Target, the DNA-binding response regulator ArlR from Bacillales: GSKDIIDVNGITIDKNAFKVTVNGAEIELTKTEYDLLYLLAENKNHVMQREQILNHVWGYNSEVETNVVDVYIRYLRNKLKPYDRDKMIETVRGVGYVIR

Starting antibody Fv (residues prefixed H: for heavy and L: for light, numbered sequentially along each chain): VH: QVQLVQSGAEVRKPGASVTVSCKTSGYTITNLFLVWVRQAPGQGLEWMGVIDADEGEAYFAQKFKGRVTLTRDTSTSTVFMELSSLRSDDTAIYYCARLGKIIGSSENIYVMGFWGQGTLVTVSS VL: DIVMTQSPLSLPVTPGEAASISCRSSQSHPEDLVPDLLDWYLQKPGQSPQLLIYLLSNRFTGVPHRFSGSGSGTEFTLKISRVEAEDVGVYYCMQDLSGLTFGQGTKVEIK

In silico complex, binder last:
């Protein structure tokens, strides 16, 4: 259905195919990077706290520290940068991250 | 000219609640957050929480969860911070600050560039 | 819990003298994070805090060039190349790591 495709800032996320494309070109993401991008895109314009992101992507009782969220945001930005889409992920100081 | 104007000084007894308002004026209202920071007499700065001015959603420092409520009135561009179950060690100057994008910059980063004048809240018996 | 530790806590200076304020984070930023999550603020006597430096080394609008910021990992420095009388006040570092954490402040005063 329509919920299986998210289009944000020229990035197409296909939920059923676990596929991300920009202008027809597939962006190769790890499972964690995909889950992170999907979470932010699904919650467009809603700032996701670092702890919320950790819980949704790494699980509620994860022993992973919240700074891993910042690391994966950087990985995601690096993979989006060749397509000039890295800046769509915004840092909100004291809160977390958002896609506008 | 971004300005944040806070409500006047308050005096309360322990166990009461207090509300401090912060009215924003100026431009560049989109994607705007209001941060609350307090400063006890002779002490440093302590973050309390932040509210998304567009969505109304609030986020709190762990120390203040359950005692602080942040709300906003979009028609007046005003944010309200309510602190409940007041104790004497809540005596402080309470500041609001604008967490927003830097005007004239292409960076997608939010900074606390503009601060209110502060509101003294005194809690005494 | 994240702690930001400033040194010195009190810094008497002579006008025209250089000043250096250190800030240390109890939690490191990995090199590959958005690394510049550190700000510096000045609170002049009787005033609200004002932003001086954002994202490690960027001067905010209207901040004189005598202020500069640097650092990496857990160690950060604010330098004032030639202190002026108007620079007196308390300087705070602030880092965004699982919330906004301020240092305890460094009071700069004219001796």

All structures and binding effects described here were predicted by computation, and none is an experimental result.

## Step 1: H:p.Ser106Arg

The mutation H:p.Ser106Arg left predicted binding essentially unchanged. In CDR-H3, H:Ser106 had only grazed target Lys87. Arginine placed a positive charge near target Lys81, a pairing that would be expected to repel, although no clear penalty appeared. The starting design remained the current lead.

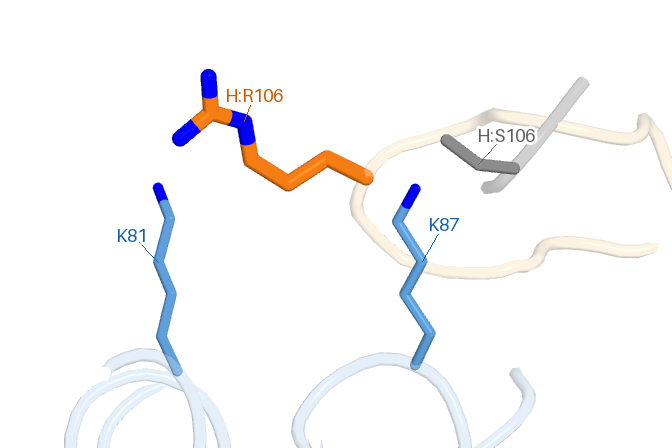
H:p.Ser106Arg near target Lys81 and Lys87, with the old binder laid onto the new pose; close-ups show old side chains in gray, new ones in orange and target residues in blue. Each close-up shows one of several predicted models, with close polar atoms joined by dashes; the text counts only contacts that most of the models share.

## Step 2: H:p.Asn108Glu + L:p.Leu97His

With H:p.Asn108Glu + L:p.Leu97His, predicted affinity held steady. H:Asn108 had hydrogen-bonded to the backbone of target Lys87 and rested against Glu90. Glutamate kept the Glu90 contact but traded that bond for a backbone-to-backbone one with target Thr91. In CDR-L3, L:His97 replaced a faint contact with target Asp70 by a backbone hydrogen bond to Arg50. Gains and losses may have cancelled, and neither mutation was kept.

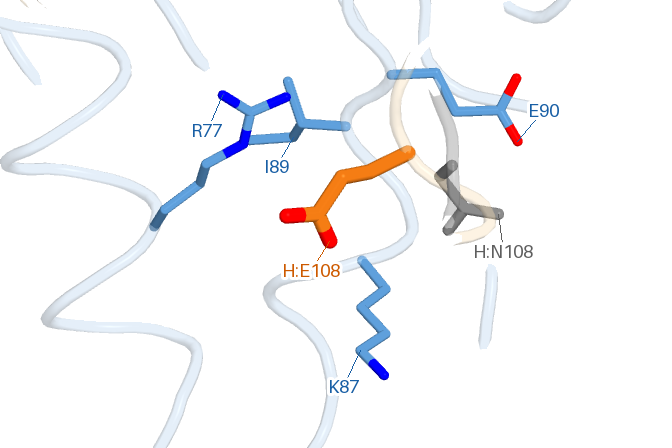
H:p.Asn108Glu with target Arg77, Lys87, Ile89 and Glu90.

## Step 3: H:p.Ser106Asp + H:p.Asn108Ile

The pair H:p.Ser106Asp + H:p.Asn108Ile was predicted to improve binding. H:Asp106 only brushed target Lys81, Asp86 and Lys87, though its charge may have suited the lysines. H:Ile108 lay against target Glu90 and paired backbones with Thr91. Nearby, H:Gly104 gained a backbone hydrogen bond to target Lys87, and H:Glu107 a salt bridge to Arg77.

Isoleucine favors an extended backbone, which could have helped the loop lie along the target's strand. The Thr91 bond had also appeared in step 2 without net benefit, however, and neither mutation could be credited alone. Both entered the current lead.

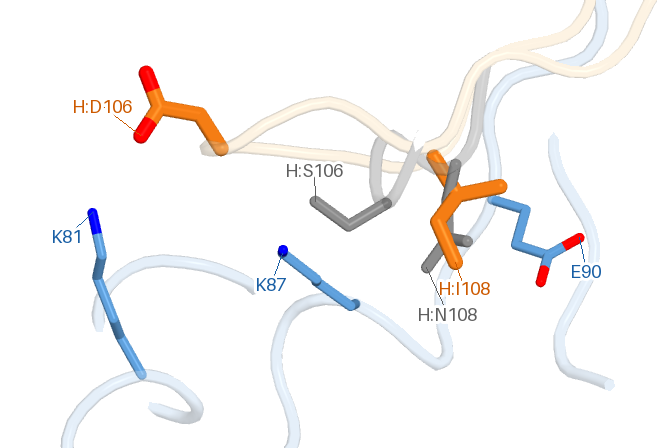
H:p.Ser106Asp + H:p.Asn108Ile with target Lys81, Lys87 and Glu90.

## Step 4: H:p.Glu107Gln

After H:p.Glu107Gln, the modelled interaction got stronger. The glutamate had formed a salt bridge with target Arg77 and a hydrogen bond with Thr91. Glutamine hydrogen-bonded to both and still lay against Arg77, while L:Gln27 gained a hydrogen bond to target Glu65. An amide can both donate and accept hydrogen bonds and costs less to remove from water than a carboxylate, which may explain why the charge was dispensable. The mutation joined the current lead.

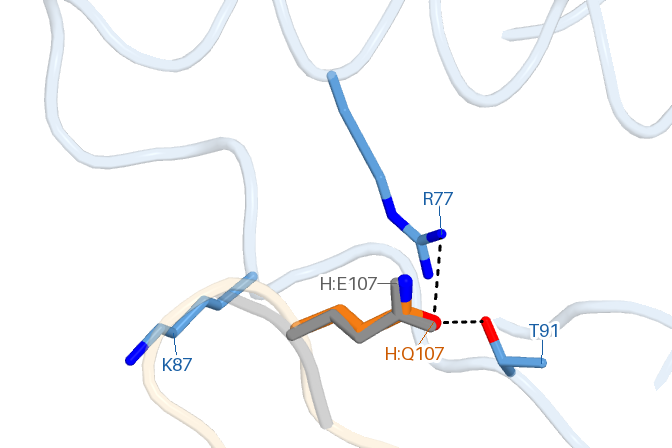
H:p.Glu107Gln with target Arg77, Lys87 and Thr91.

## Step 5: H:p.Asp106Asn + H:p.Tyr110Ile

Combining H:p.Asp106Asn + H:p.Tyr110Ile made predicted affinity fall sharply. H:Tyr110 had hydrogen-bonded to target Glu90, packed against Glu90 and Val92, and paired backbones with Thr91 and Arg93. Isoleucine merely packed against Thr91 and Val92. New bonds from H:Asn106 to target Lys81 and from H:Lys101 to target Glu90 did not compensate. Losing the tyrosine's network was a plausible cause, though this step did not isolate it. The pair was discarded.

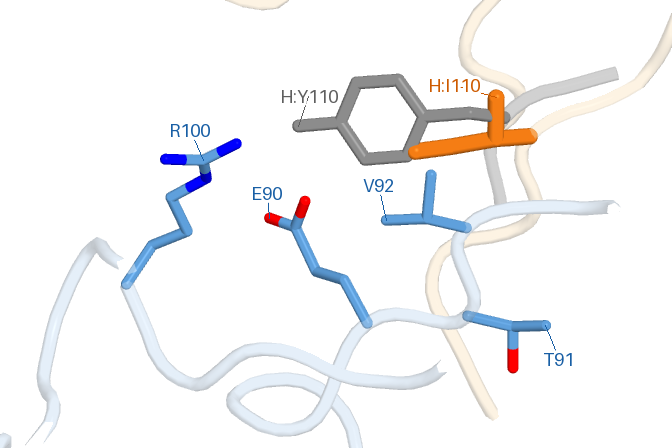
H:p.Tyr110Ile with target Glu90, Thr91, Val92 and Arg100.

## Step 6: H:p.Phe33Trp + H:p.Ile108Trp

The mutations H:p.Phe33Trp + H:p.Ile108Trp were predicted to impair binding severely. In CDR-H1, H:Trp33 covered target Val47 and Val92, as phenylalanine had. H:Trp108 extended its packing to target Arg77 and Thr91, but H:Gly104 lost its bond to target Lys87, and L:Leu37 left target Asp70. The bulky rings may have displaced neighboring loops, so touching more residues need not mean fitting better. The current lead stood.

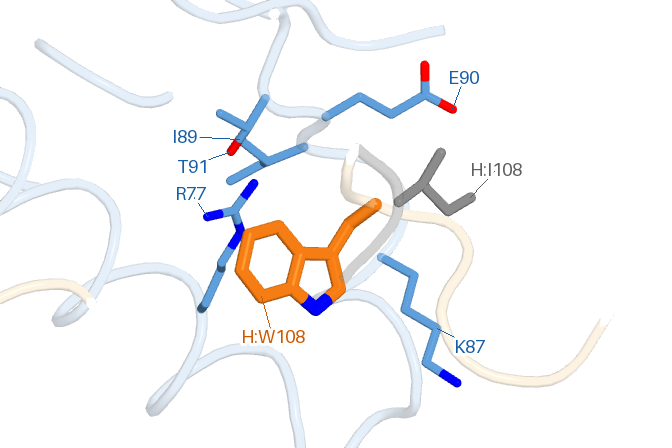
H:p.Ile108Trp with target Arg77, Lys87, Ile89, Glu90 and Thr91.

## Step 7: H:p.Tyr110Phe

On its own, H:p.Tyr110Phe weakened the modelled interaction. Phenylalanine preserved the backbone bonds to target Thr91 and Arg93 and the packing on Val92, but lost both the hydrogen bond and the packing with Glu90. Since the two side chains differ only by a hydroxyl, that group appeared to be a useful link to the target's carboxylate. Tyrosine was retained.

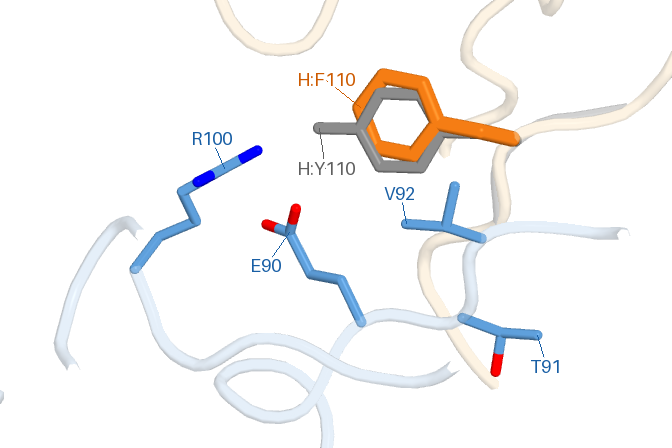
H:p.Tyr110Phe with target Glu90, Thr91, Val92 and Arg100.

## Step 8: L:p.Leu37His

For L:p.Leu37His, in CDR-L1, predicted affinity barely moved. Histidine packed against target Asp70 as leucine had, and added a backbone hydrogen bond to Arg93. L:Glu31 and L:Asp36 engaged target Arg74, but L:Asp96 lost its salt bridge to target Arg50, and L:Gln27 its bond to target Glu65. The light chain seemed to exchange contacts of similar worth, and the mutation was not adopted.

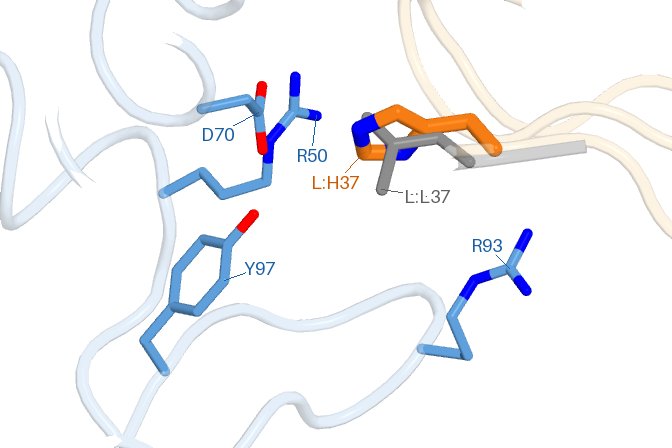
L:p.Leu37His with target Arg50, Asp70, Arg93 and Tyr97.

## Step 9: H:p.Tyr110Gln

With H:p.Tyr110Gln, the modelled interaction became much weaker. Glutamine kept the backbone pairing and the contact with target Val92 but, although polar, made no hydrogen bond to Glu90. H:Lys101 bridged to that glutamate without rescuing the design. The loss exceeded that with phenylalanine, suggesting that the ring mattered as well as the hydroxyl. The current lead kept its tyrosine.

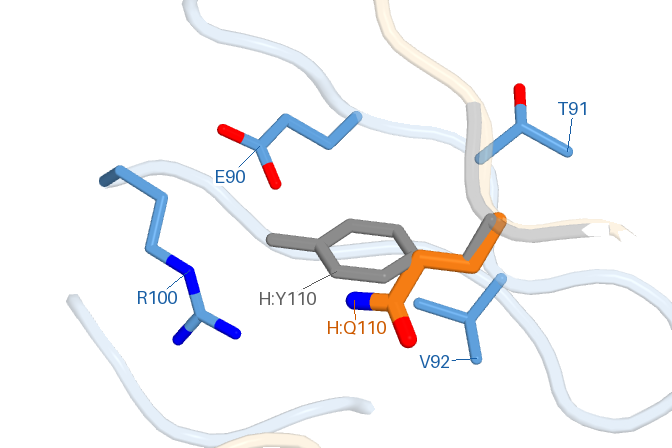
H:p.Tyr110Gln with target Glu90, Thr91, Val92 and Arg100.

## Step 10: H:p.Val50Phe + L:p.Val34Pro

Together, H:p.Val50Phe + L:p.Val34Pro lowered predicted affinity. In CDR-H2, H:Val50 had packed against target Val95, and phenylalanine reached Gln49 too. L:Pro34 pressed on target Arg74, which valine had only skimmed, and L:Asp32 gained a bond to target Tyr75. However, H:Phe33 lost contact with target Val92. Crowding of this hydrophobic patch or a stiffened CDR-L1 could have been responsible. Neither mutation was carried forward.

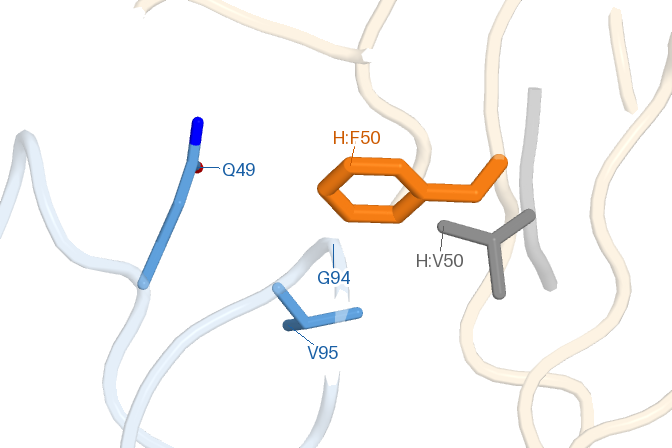
H:p.Val50Phe with target Gln49, Gly94 and Val95.

## Step 11: L:p.Asp32Asn

The mutation L:p.Asp32Asn made no appreciable difference to predicted binding. In the current lead, L:Asp32 had no persistent target contact, whereas asparagine made a backbone hydrogen bond to target Asn67. The charge at this CDR-L1 position seemed to contribute little, and the added bond brought no clear gain. Aspartate stayed.

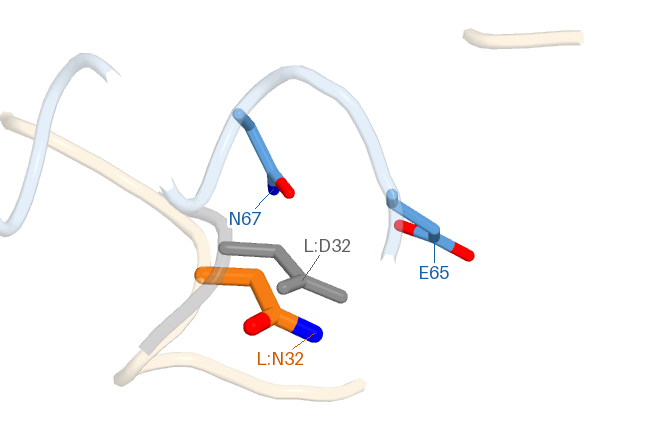
L:p.Asp32Asn with target Glu65 and Asn67.

## Step 12: H:p.Phe33Tyr + L:p.Asp39Ile

Under H:p.Phe33Tyr + L:p.Asp39Ile, predicted affinity fell steeply. H:Phe33 had covered target Val47 and Val92, and L:Asp39 had formed a salt bridge with target Arg93. The variant could not be placed reliably on the target, so its contacts were unknown. Adding a hydroxyl beside the valines or removing the arginine's charged partner could each have been costly. The pair was dropped.

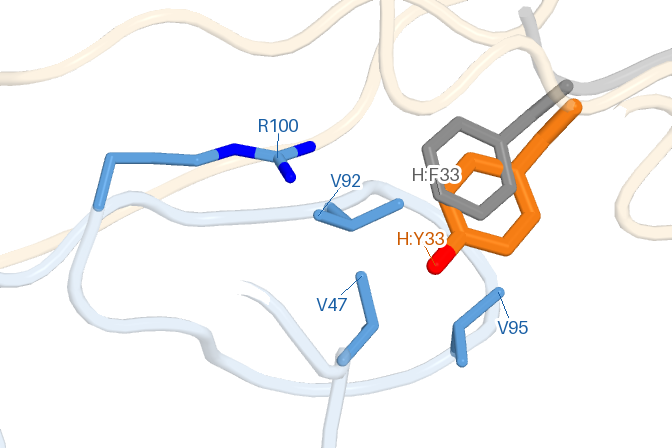
H:p.Phe33Tyr with target Val47, Val92, Val95 and Arg100, the variant laid onto the earlier design's pose.

## Step 13: H:p.Ile109Ser + L:p.Leu55Glu

The combination H:p.Ile109Ser + L:p.Leu55Glu was predicted to impair binding. H:Ile109 had packed against target Thr91, which the smaller serine scarcely reached. In CDR-L2, L:Glu55 only grazed target Arg93, like the leucine before it, and formed no salt bridge. L:Asp96 lost its own bridge to that arginine, and H:Ser105 its backbone bond to target Lys87. Looser packing and disturbed charge pairing may both have contributed. The current lead was unchanged.

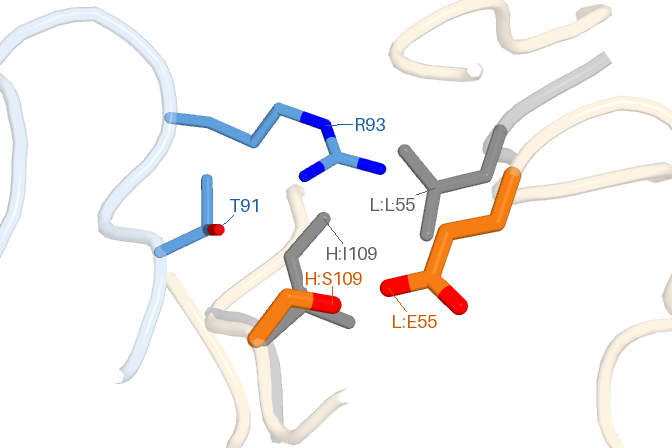
H:p.Ile109Ser + L:p.Leu55Glu with target Thr91 and Arg93.

## Step 14: H:p.Ile108His + L:p.Leu100Thr

Introducing H:p.Ile108His + L:p.Leu100Thr greatly weakened the modelled interaction. H:His108 gained a hydrogen bond to target Glu90 but lost the backbone pairing with Thr91, while H:Gly104 and H:Ser105 both let go of target Lys87. In CDR-L3, L:Leu100 had packed against target Arg93 and Gly94, whereas threonine made only slight contact with Gly94. Both loops appeared less well seated, and both mutations were set aside.

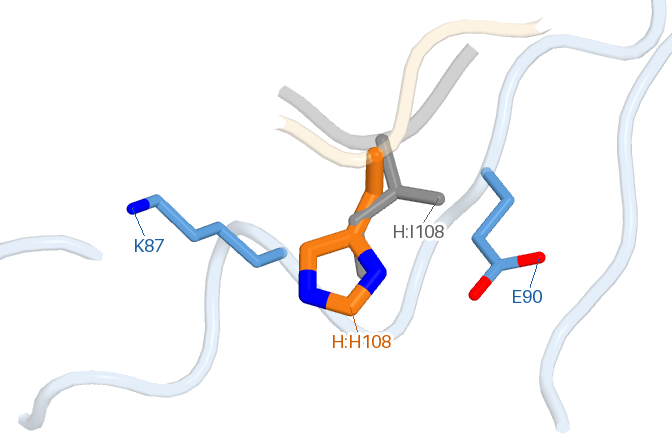
H:p.Ile108His with target Lys87 and Glu90.

## Step 15: L:p.Asp32Glu + L:p.Ser98Glu

With L:p.Asp32Glu + L:p.Ser98Glu, predicted affinity rose. L:Glu32 lightly touched target Val71, Arg74 and Tyr75, where aspartate had held no lasting contact. L:Glu98 grazed target Thr66, just as serine had. These faint contacts did not explain the gain, although longer-range attraction to the arginine-rich surface was one possibility. Both mutations entered the current lead.

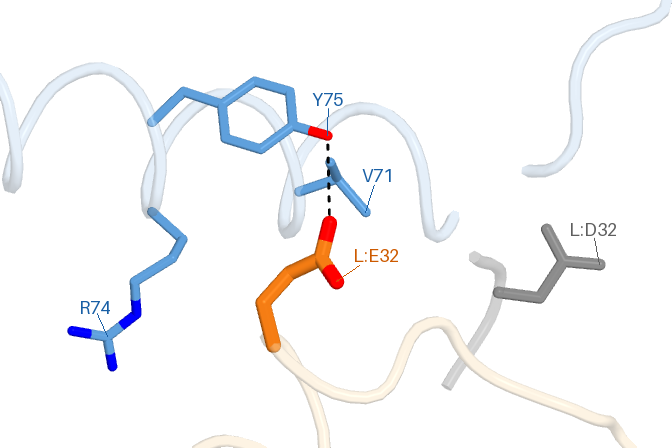
L:p.Asp32Glu with target Val71, Arg74 and Tyr75, the old binder laid onto the new pose.

## Step 16: H:p.Gly104Thr + L:p.Gln27Asn

The pair H:p.Gly104Thr + L:p.Gln27Asn made the modelled interaction weaker. H:Thr104 kept glycine's backbone bond to target Lys87. L:Gln27 had brushed target Glu65 and Asn67, and the shorter asparagine reached only Asn67. H:Asp106 gained a salt bridge to target Lys81, but H:Ile109 lost its packing against target Arg93. Replacing a flexible glycine may have strained CDR-H3, though the contacts gave no firm answer. Neither mutation was kept.

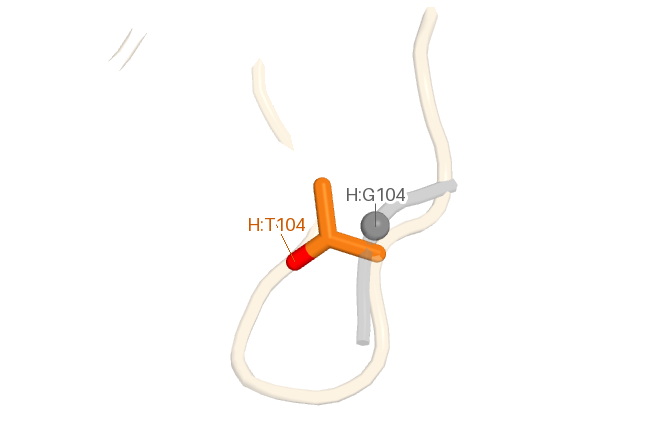
H:p.Gly104Thr, with no target residue close enough to be drawn.

## Step 17: L:p.Leu38Asp

After L:p.Leu38Asp, predicted binding stayed about level. This CDR-L1 leucine had barely reached target Arg93, and aspartate made no lasting contact. L:Leu97 gained packing against target Asp70, while L:Asp96 lost its salt bridge to Arg93. An extra acid near that arginine thus offered no evident benefit, and the current lead stood.

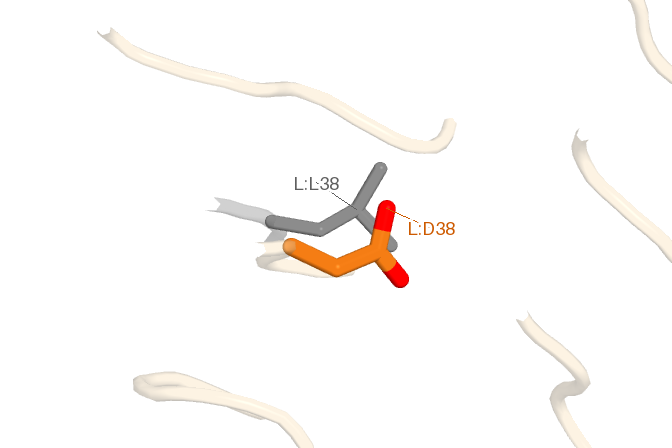
L:p.Leu38Asp, with no target residue close enough to be drawn.

## The resulting design

The best design came from step 15 and carried H:p.Ser106Asp + H:p.Glu107Gln + H:p.Asn108Ile + L:p.Asp32Glu + L:p.Ser98Glu. It was predicted to bind far more strongly than the starting Fv, with a confidently modelled interface.

Final sequence: VH: QVQLVQSGAEVRKPGASVTVSCKTSGYTITNLFLVWVRQAPGQGLEWMGVIDADEGEAYFAQKFKGRVTLTRDTSTSTVFMELSSLRSDDTAIYYCARLGKIIGSDQIIYVMGFWGQGTLVTVSS VL: DIVMTQSPLSLPVTPGEAASISCRSSQSHPEELVPDLLDWYLQKPGQSPQLLIYLLSNRFTGVPHRFSGSGSGTEFTLKISRVEAEDVGVYYCMQDLEGLTFGQGTKVEIK

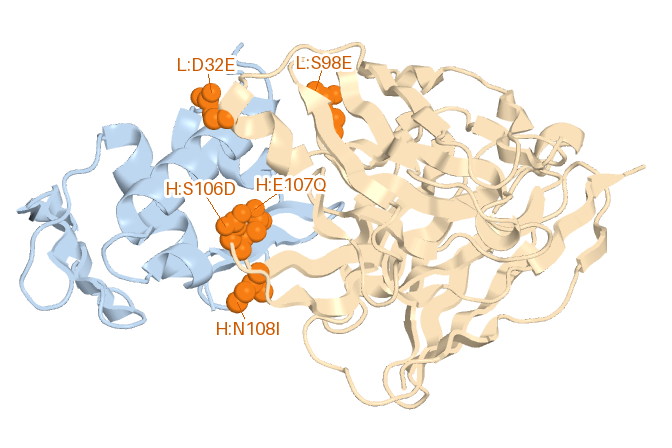
The whole final complex, with the target in pale blue, the binder in pale orange and side chains that differ from the start as orange spheres.

## What the predictions favored

The predictions favored a CDR-H3 lying backbone to backbone along target Thr91 to Arg93. The clearest preference was for H:Tyr110, whose ring covered target Val92 and whose hydroxyl could reach Glu90. Neutral H:Gln107 was preferred to glutamate against target Arg77 and Thr91. H:Ile108 and H:Ile109 supplied packing, and H:Gly104 and H:Ser105 held target Lys87 through backbone bonds.

Target Val47, Val92 and Val95 were met by hydrophobic H:Phe33 and H:Val50, and target Val71 by L:Pro30 and L:Leu33. The target's arginines paired with acids: Arg93 with L:Asp39 and L:Asp96, Arg50 with L:Asp96, and Arg74 with L:Asp36. Peripheral acids at H:106, L:32 and L:98 arrived in favorable pairs, with their individual roles unresolved.

The predictions argued against replacing H:Tyr110. Less certainly, because these mutations came in pairs, they disfavored larger side chains at H:33, H:50, H:104 and H:108, smaller polar ones at H:109 and L:100, and removal of the charge at L:39. Added contacts tended not to help when the existing backbone bonds and packing were lost in exchange.